Scientist: The target is a DUF2958 domain-containing protein from Bacteroidota, possibly just one domain of it.

Target sequence: MKLYTQAQYEQLIKNGQNRGKDHYPVIKLFMPGTGCTWLITELDPEEPDLAFGLCDLGMGFPELGYVSLDEISSVKTRWGLGVERDLHFEAKYPISVYASAARSRDCITEDDTILSRFLKKKPPGCTPS

Starting minibinder: NRRERDLAFRKYVYLILALFFQGPEGLPEGEEYLRRFEGSRDPYIARYVAMFRSLAEEVRRAQ

The two are predicted to dock like this:
């Protein structure tokens, strides 16, 4: 299974050219029968195997970080099930919200009730646009 | 810097994970890699070591 479409790839690369932003996840990867989930926001334009996102390996420690897509793709269960792309995933929040919610739950969650609690207010002195 | 640290250690994380996901047959090799990090004074590494120890026990119980 392809980990991304051409359109998703282009967005991931575009995000990787602008690393200072709080990007929305572009793709969700997961491994059936395990607790492994990844929400990926960026690919490195000079090394597109290198991704950045929220990584949850099913051990209670979801964390933001870098990961190789080749390394993710190499993991398979004893039954031959590997990483799949969630074809129905559509991010509703920036990655910082998903990360904060995941830390509170010890796993990645897509529950809107939980996620909405972590929407950040603008710091004092910021001008709304 | 954060990128380099993530990449260097994370390679072992995924290697061990892949071995443990093979079931009991992957445990000897996976635990051998894990042993290289036992006793680490880095709290981040120590946390992963503890989590992998728990996963190894789950793999043993699942038979």
């Amino acid at each position: 299974m392809k980990l991304y479409t051409q359109a998703q790839y282009e967005q991931l690369i575009k995000n990787g050219q602008n690393r200072g932003k709080d990007h929305y996840p572009v793709i969700k990867l997961f491994m059936p029968g395990t607790g492994c989930t990844w929400l990926i926001t960026e690919l490195d334009p000079e090394e597109p195997d290198l991704a950045f996102g929220l990584c949850d390996l099913g051990m209670g420690f979801p964390e933001l970080g870098y990961v190789s897509l080749d390394e993710i793709s190499s993991v398979k269960t004893r039954w031959g099930l590997g990483v799949e792309r969630d074809l129905h995933f559509e991010a509703k929040y920036p990655i910082s919200v998903y990360a904060s919610a995941a830390r509170s739950r010890d796993c990645i969650t897509e529950d809107d009730t939980i996620l909405s609690r972590f929407l950040k207010k603008k710091p004092p002195g910021c001008t709304p646009s | 810097n954060r990128r380099e640290r993530d990449l260097a250690f994370r390679k072992y994380v995924y290697l061990i994970l892949a071995l443990f996901f093979q079931g009991p047959e992957g445990l000897p090799e996976g635990e051998e890699y894990l042993r290289r990090f036992e006793g680490s004074r880095d709290p981040y590494i120590a946390r992963y070591v503890a989590m992998f120890r728990s996963l190894a026990e789950e793999v043993r119980r699942a038979q």

Where does the binder sit?

Colleague: Its first and third helices lie against the target's strands, nearby loops and a helical stretch. The site mixes nonpolar residues such as W38, L57, F61 and V75 with the acidic E63 and E71. All structures and binding effects here are computed predictions, not measurements.

Scientist: With the starting design as the baseline, is R10N, in the binder's first helix, bad news for binding?

Colleague: Yes, predicted binding suffers badly. R10 forms a salt bridge with target E63, hydrogen-bonds to the Y66 backbone and rests against V67. Asparagine probably lacks the reach to replace it, and the variant has no reliable placement.

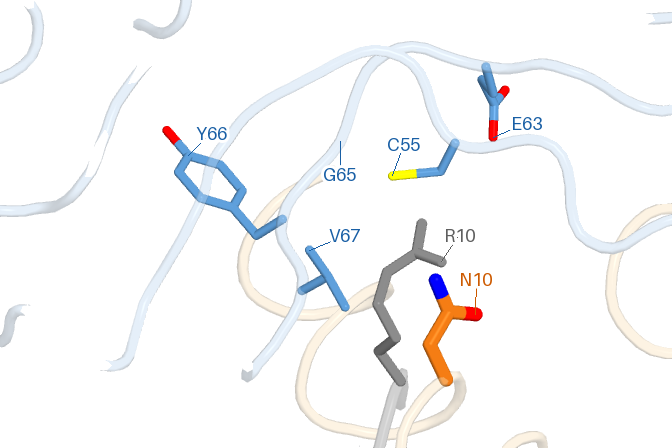
R10N near target E63, Y66 and V67, with the old side chain gray, the new one orange and target residues blue. In every panel, a dashed line is a polar contact in that particular model; the text goes by what most predictions agree on, which may be fewer bonds.

Scientist: Is complex formation favoured or disfavoured by R2H with Y44V?

Colleague: Strongly disfavoured, in the model. In the third helix, valine keeps Y44's contact with target F61 but cannot supply its hydrogen bond to E63. Binder Y48 also loses E63, and Q22 its bond to the target's K76 backbone. R2 only grazes target L64, so I suspect Y44V, though neither edit is isolated.

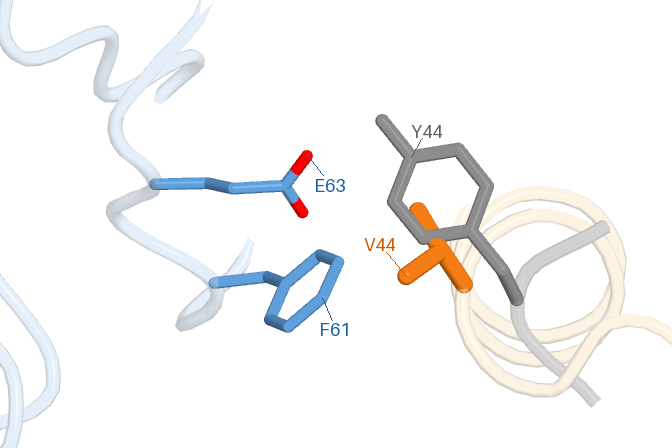
Y44V beside target F61 and E63.

Scientist: Would the Y14L variant be a stronger or weaker candidate?

Colleague: Far weaker, the predictions say. From the first helix, Y14 hydrogen-bonds to target W38 and nestles among L57, V67, E71, I72 and V75. Leucine offers neither a ring nor a polar group, which may be why no convincing pose emerges.

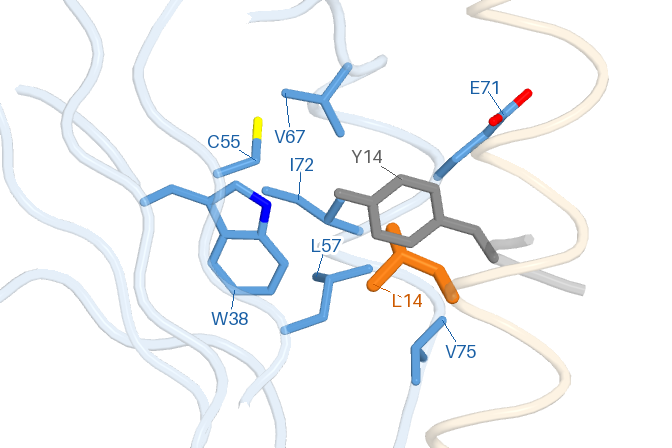
Y14L among target W38, L57, V67, I72 and V75.

Scientist: Is the E32R variant predicted to be the better binder?

Colleague: Yes, and it becomes the baseline. Neither side chain at this second-helix position holds on to the target, so contacts don't explain the gain. Reversing the charge might alter long-range electrostatics or the binder's own stability.

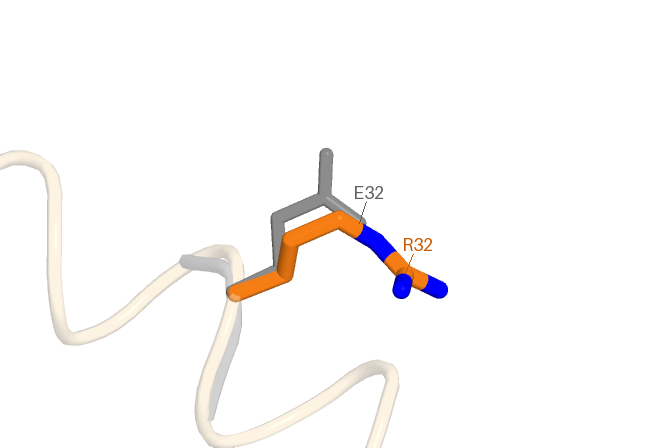
E32R, with no target residue close enough to draw.

Scientist: Does F21Y gain or lose affinity against that baseline?

Colleague: It loses predicted affinity, so F21 stays. Both rings, late in the first helix, meet target M31, T34 and C36, and the backbone hydrogen bond to R78 survives, but tyrosine gives up V75. Its hydroxyl may sit poorly in this largely nonpolar patch.

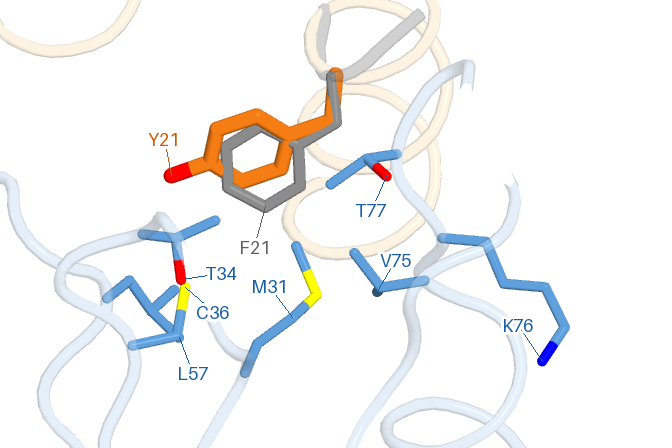
F21Y near target M31, T34, C36 and V75.

Scientist: Would Y48H be a step backward?

Colleague: Yes, a large one for predicted binding. In the third helix, Y48 lies against target M59 and F61 and hydrogen-bonds to E63. The shorter, more polar histidine keeps none of that. Binder L17 also loses target L57, and Y44 loses F61, suggesting the tyrosine supports the surrounding fit.

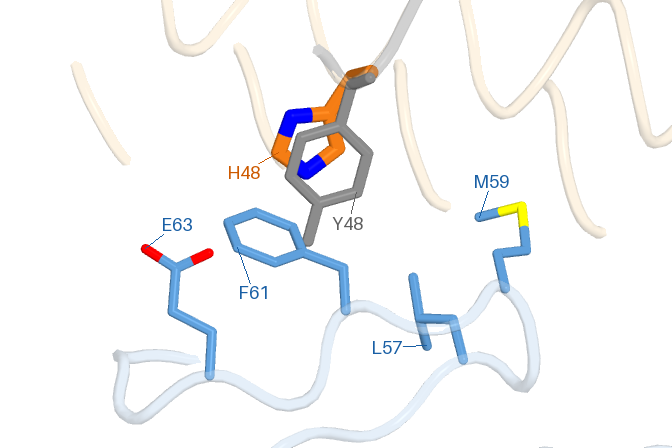
Y48H beside target M59, F61 and E63.

Scientist: And R3S, near the start of the first helix: bad news?

Colleague: Yes, modelled binding drops. Serine removes a like-charge pairing with target R19, but also loses the arginine's contact with target Y66. That contact may be worth more than the repulsion costs.

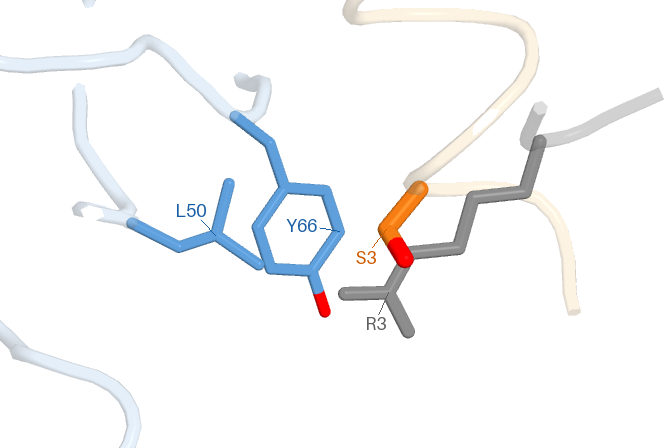
R3S near target L50 and Y66, with the old binder laid onto the new pose.

Scientist: Does I16T favour or disfavour the complex?

Colleague: It strongly favours it in the predictions, and joins E32R in the baseline. I16, in the first helix, makes no lasting target contact, whereas T16 touches L57, and the binder shifts position. Binder D6 now meets target Y66, and F9 meets C55 and E63. Binder R3 leaves the like-charged R19, while R10 gives up its bonds to E63 and the Y66 backbone. The smaller side chain may permit a better overall seating.

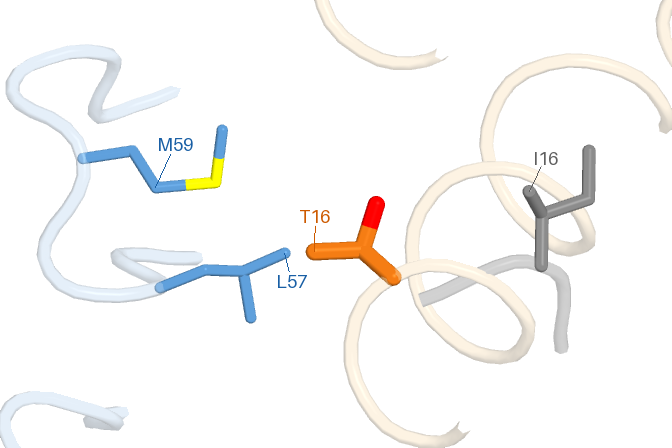
I16T beside target L57 and M59, with the old binder laid onto the new pose.

Scientist: Does L17K, next door, make a stronger or weaker candidate?

Colleague: A much weaker one, as computed. In the shifted pose, L17 sits in a hydrophobic pocket of target M31, W38, I72 and V75. Lysine would probably bury a charge without a partner, and the model cannot dock the variant with confidence.

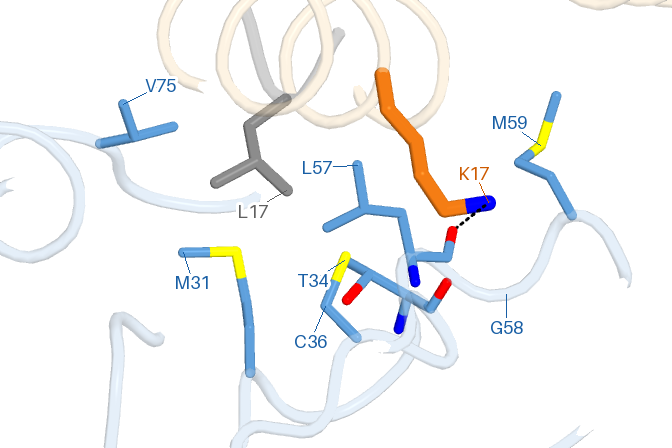
L17K near target M31, C36, L57 and V75.

Scientist: Is R10H predicted to bind better?

Colleague: No, far worse. R10 now lies along target V67 and S68 and forms a salt bridge with E71. Histidine instead hydrogen-bonds to the Y66 backbone, and the binder moves. Its R3 returns beside target R19, and F9 loses C55, E63 and L64. Despite some regained contacts, this appears to undo the better seating.

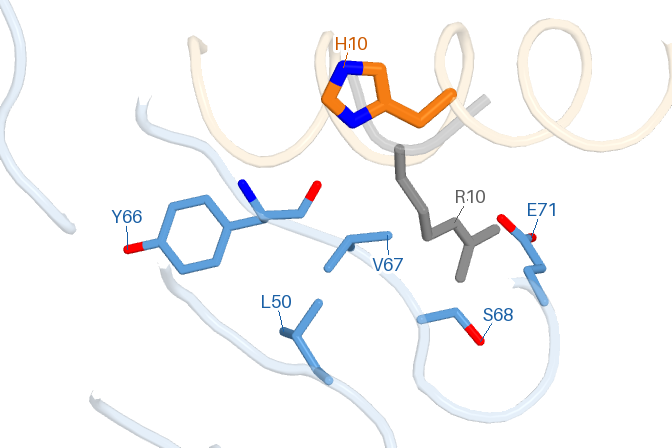
R10H near target Y66, V67, S68 and E71.

Scientist: Do V13N and M51H together gain or lose affinity?

Colleague: Neither; predicted affinity is about conserved, and the baseline stands. In the first helix, N13 keeps valine's contacts with target L57 and V67, drops C55 and hydrogen-bonds to W38. In the third, H51 keeps F61 but loses M59, which binder Y12 and T16 pick up. The new bond may offset burying a polar group, though the edits' effects can't be separated.

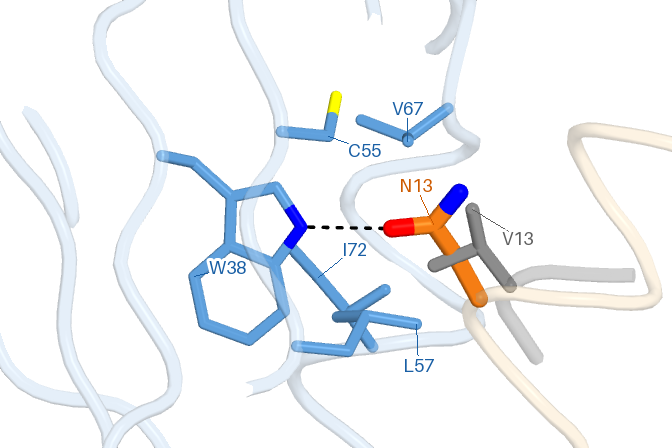
V13N among target W38, C55, L57 and V67.

Scientist: Would R10K be a step backward?

Colleague: Yes, predicted binding worsens sharply, with no dependable pose. Lysine keeps the charge that pairs with target E71, so charge alone seems insufficient. Arginine's flat, branched tip may fit along V67 and S68 in a way lysine cannot.

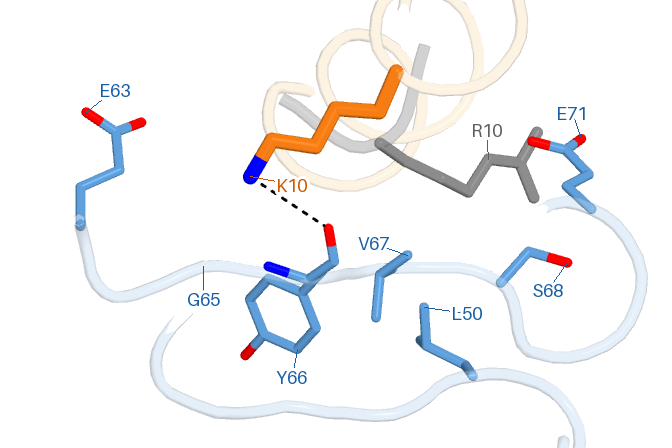
R10K near target V67, S68 and E71.

Scientist: Then is R10E bad news for binding?

Colleague: No, the prediction is about neutral, and R10 stays. Glutamate still rests against target S68 and E71, although it loses V67 and replaces the salt bridge with a like-charge pairing. That bridge therefore looks dispensable. The contacts don't explain why glutamate is tolerated when asparagine, histidine and lysine are not.

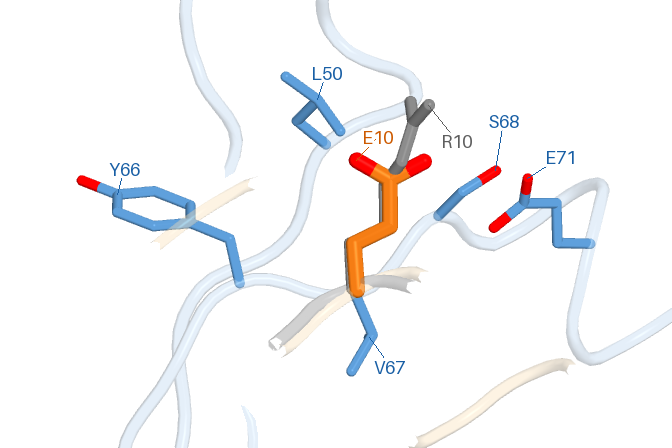
R10E near target V67, S68 and E71.

Scientist: Is complex formation favoured or disfavoured by F20R with G26A?

Colleague: Favoured, as modelled, and both enter the baseline. In the first helix, F20 leans on target M59, whereas arginine hydrogen-bonds to the backbone of T34 and L57. Binder Q22 gains target V75, while M51 loses M59. Position 26 stays off the interface, though alanine may steady the second helix. Either edit, or both, could be responsible.

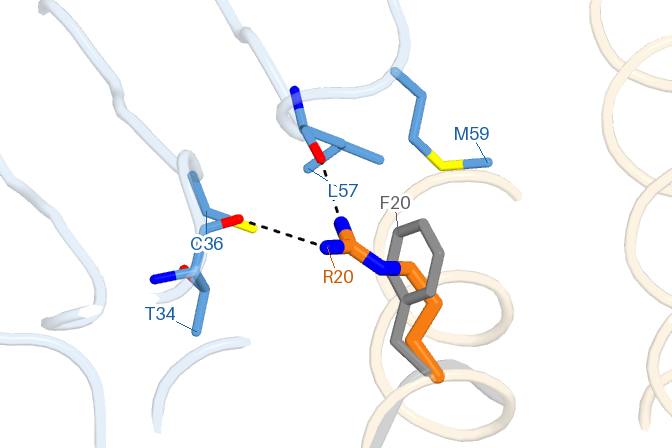
F20R near target T34, L57 and M59.

Scientist: Would Y14H be a stronger or weaker candidate?

Colleague: Neither; its predicted binding is equivalent, so Y14 remains. In this pose the tyrosine touches only target E71 and V75. Histidine keeps E71 and trades V75 for a hydrogen bond to S74, while binder F21 gains C36. A polar ring seems adequate here, although leucine was tried in the earlier pose, which limits that comparison.

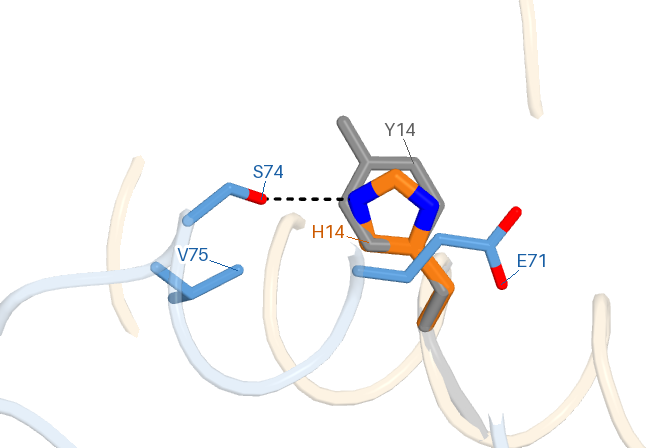
Y14H beside target E71, S74 and V75.

Scientist: Is the F9I variant predicted to be the better binder?

Colleague: No, it is predicted worse. From the first helix, F9 spreads across target C55, E63, L64 and G65, while isoleucine merely brushes Y66. Binder Y12 also loses L57 and F61, though T16 gains M59. A flat ring probably covers this strand surface better than a branched chain.

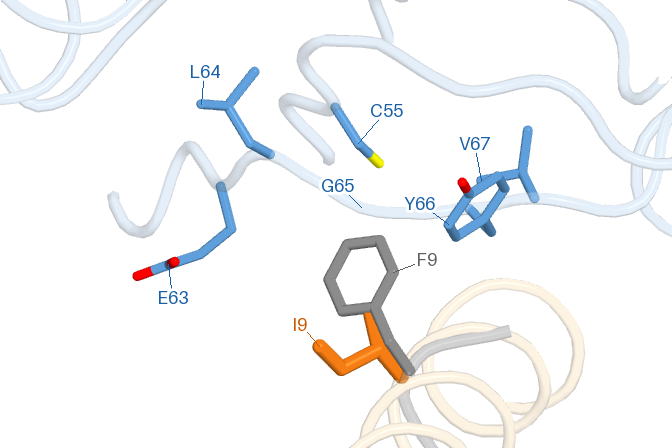
F9I near target C55, E63, L64, G65 and Y66.

Scientist: Does F21W with Y44T gain or lose affinity?

Colleague: Computed affinity holds about level, and neither edit is kept. Tryptophan retains target M31 and T34 but loses V75 and T77. Y44 now hardly reaches target E63, so threonine has little to lose. Binder R20 drops its bond to T34, perhaps offset by R47 forming a salt bridge with E63 and Q22 bonding to the K76 backbone. Both tryptophan and tyrosine lose V75, so that loss alone may not explain F21Y.

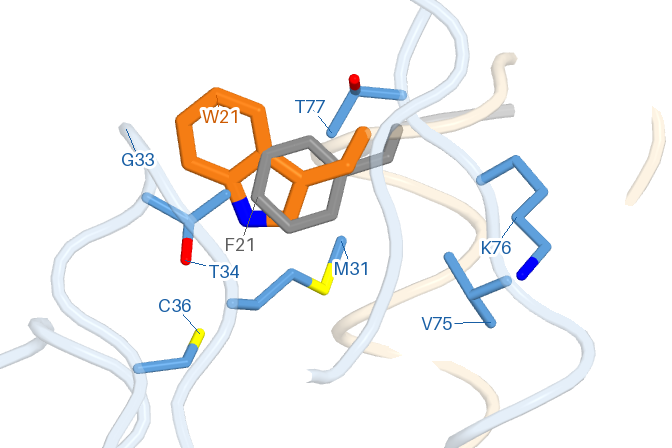
F21W near target M31, T34, V75 and T77.

Scientist: Would A18G be a step backward?

Colleague: No, more like standing still in predicted binding, so A18 stays. This first-helix alanine only skims target V75, and glycine makes no stable contact. Binder L17 loses M31 and Q22 loses V75, while F21, Y48 and M51 gain C36, E63 and M59 respectively. Those shifts may cancel out.

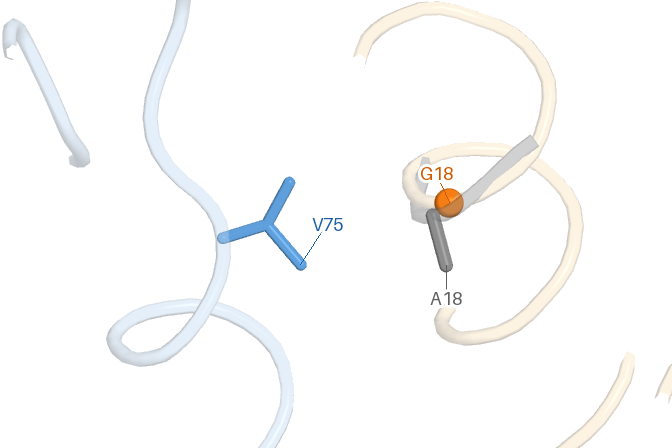
A18G beside target V75.

Scientist: Which design comes out best overall?

Colleague: The one carrying I16T, F20R, G26A and E32R. It is predicted to bind far better than the start, with a confidently modelled interface.

Final sequence: NRRERDLAFRKYVYLTLALRFQGPEALPEGERYLRRFEGSRDPYIARYVAMFRSLAEEVRRAQ

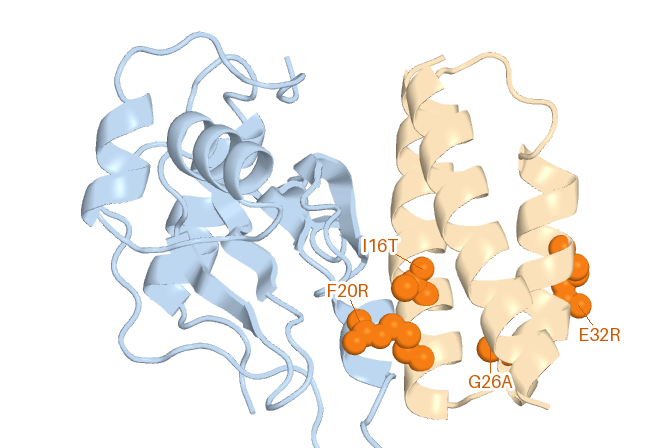
The final complex, with the target pale blue, the binder pale orange and side chains that differ from the start as orange spheres.

Scientist: So what does this target want from a binder?

Colleague: The predictions favour an interface carried by the first helix. They favour a flat aromatic at binder position 9 over the target's strands, a small threonine at 16 beside L57, leucine at 17 in the pocket by W38, and phenylalanine at 21 against M31 and T34. Arginine at 20 reaches target backbone groups, though its benefit is seen only alongside A26. Position 10 accepts arginine or glutamate, and 14 a ring with a polar group. In the third helix, R47, Y48 and M51 cover target F61, and R32 helps from outside the interface.

The predictions argue against lysine at 17, isoleucine at 9, and asparagine, histidine or lysine at 10. In the earlier pose, they also disfavour serine at 3, leucine at 14, tyrosine at 21 and histidine at 48.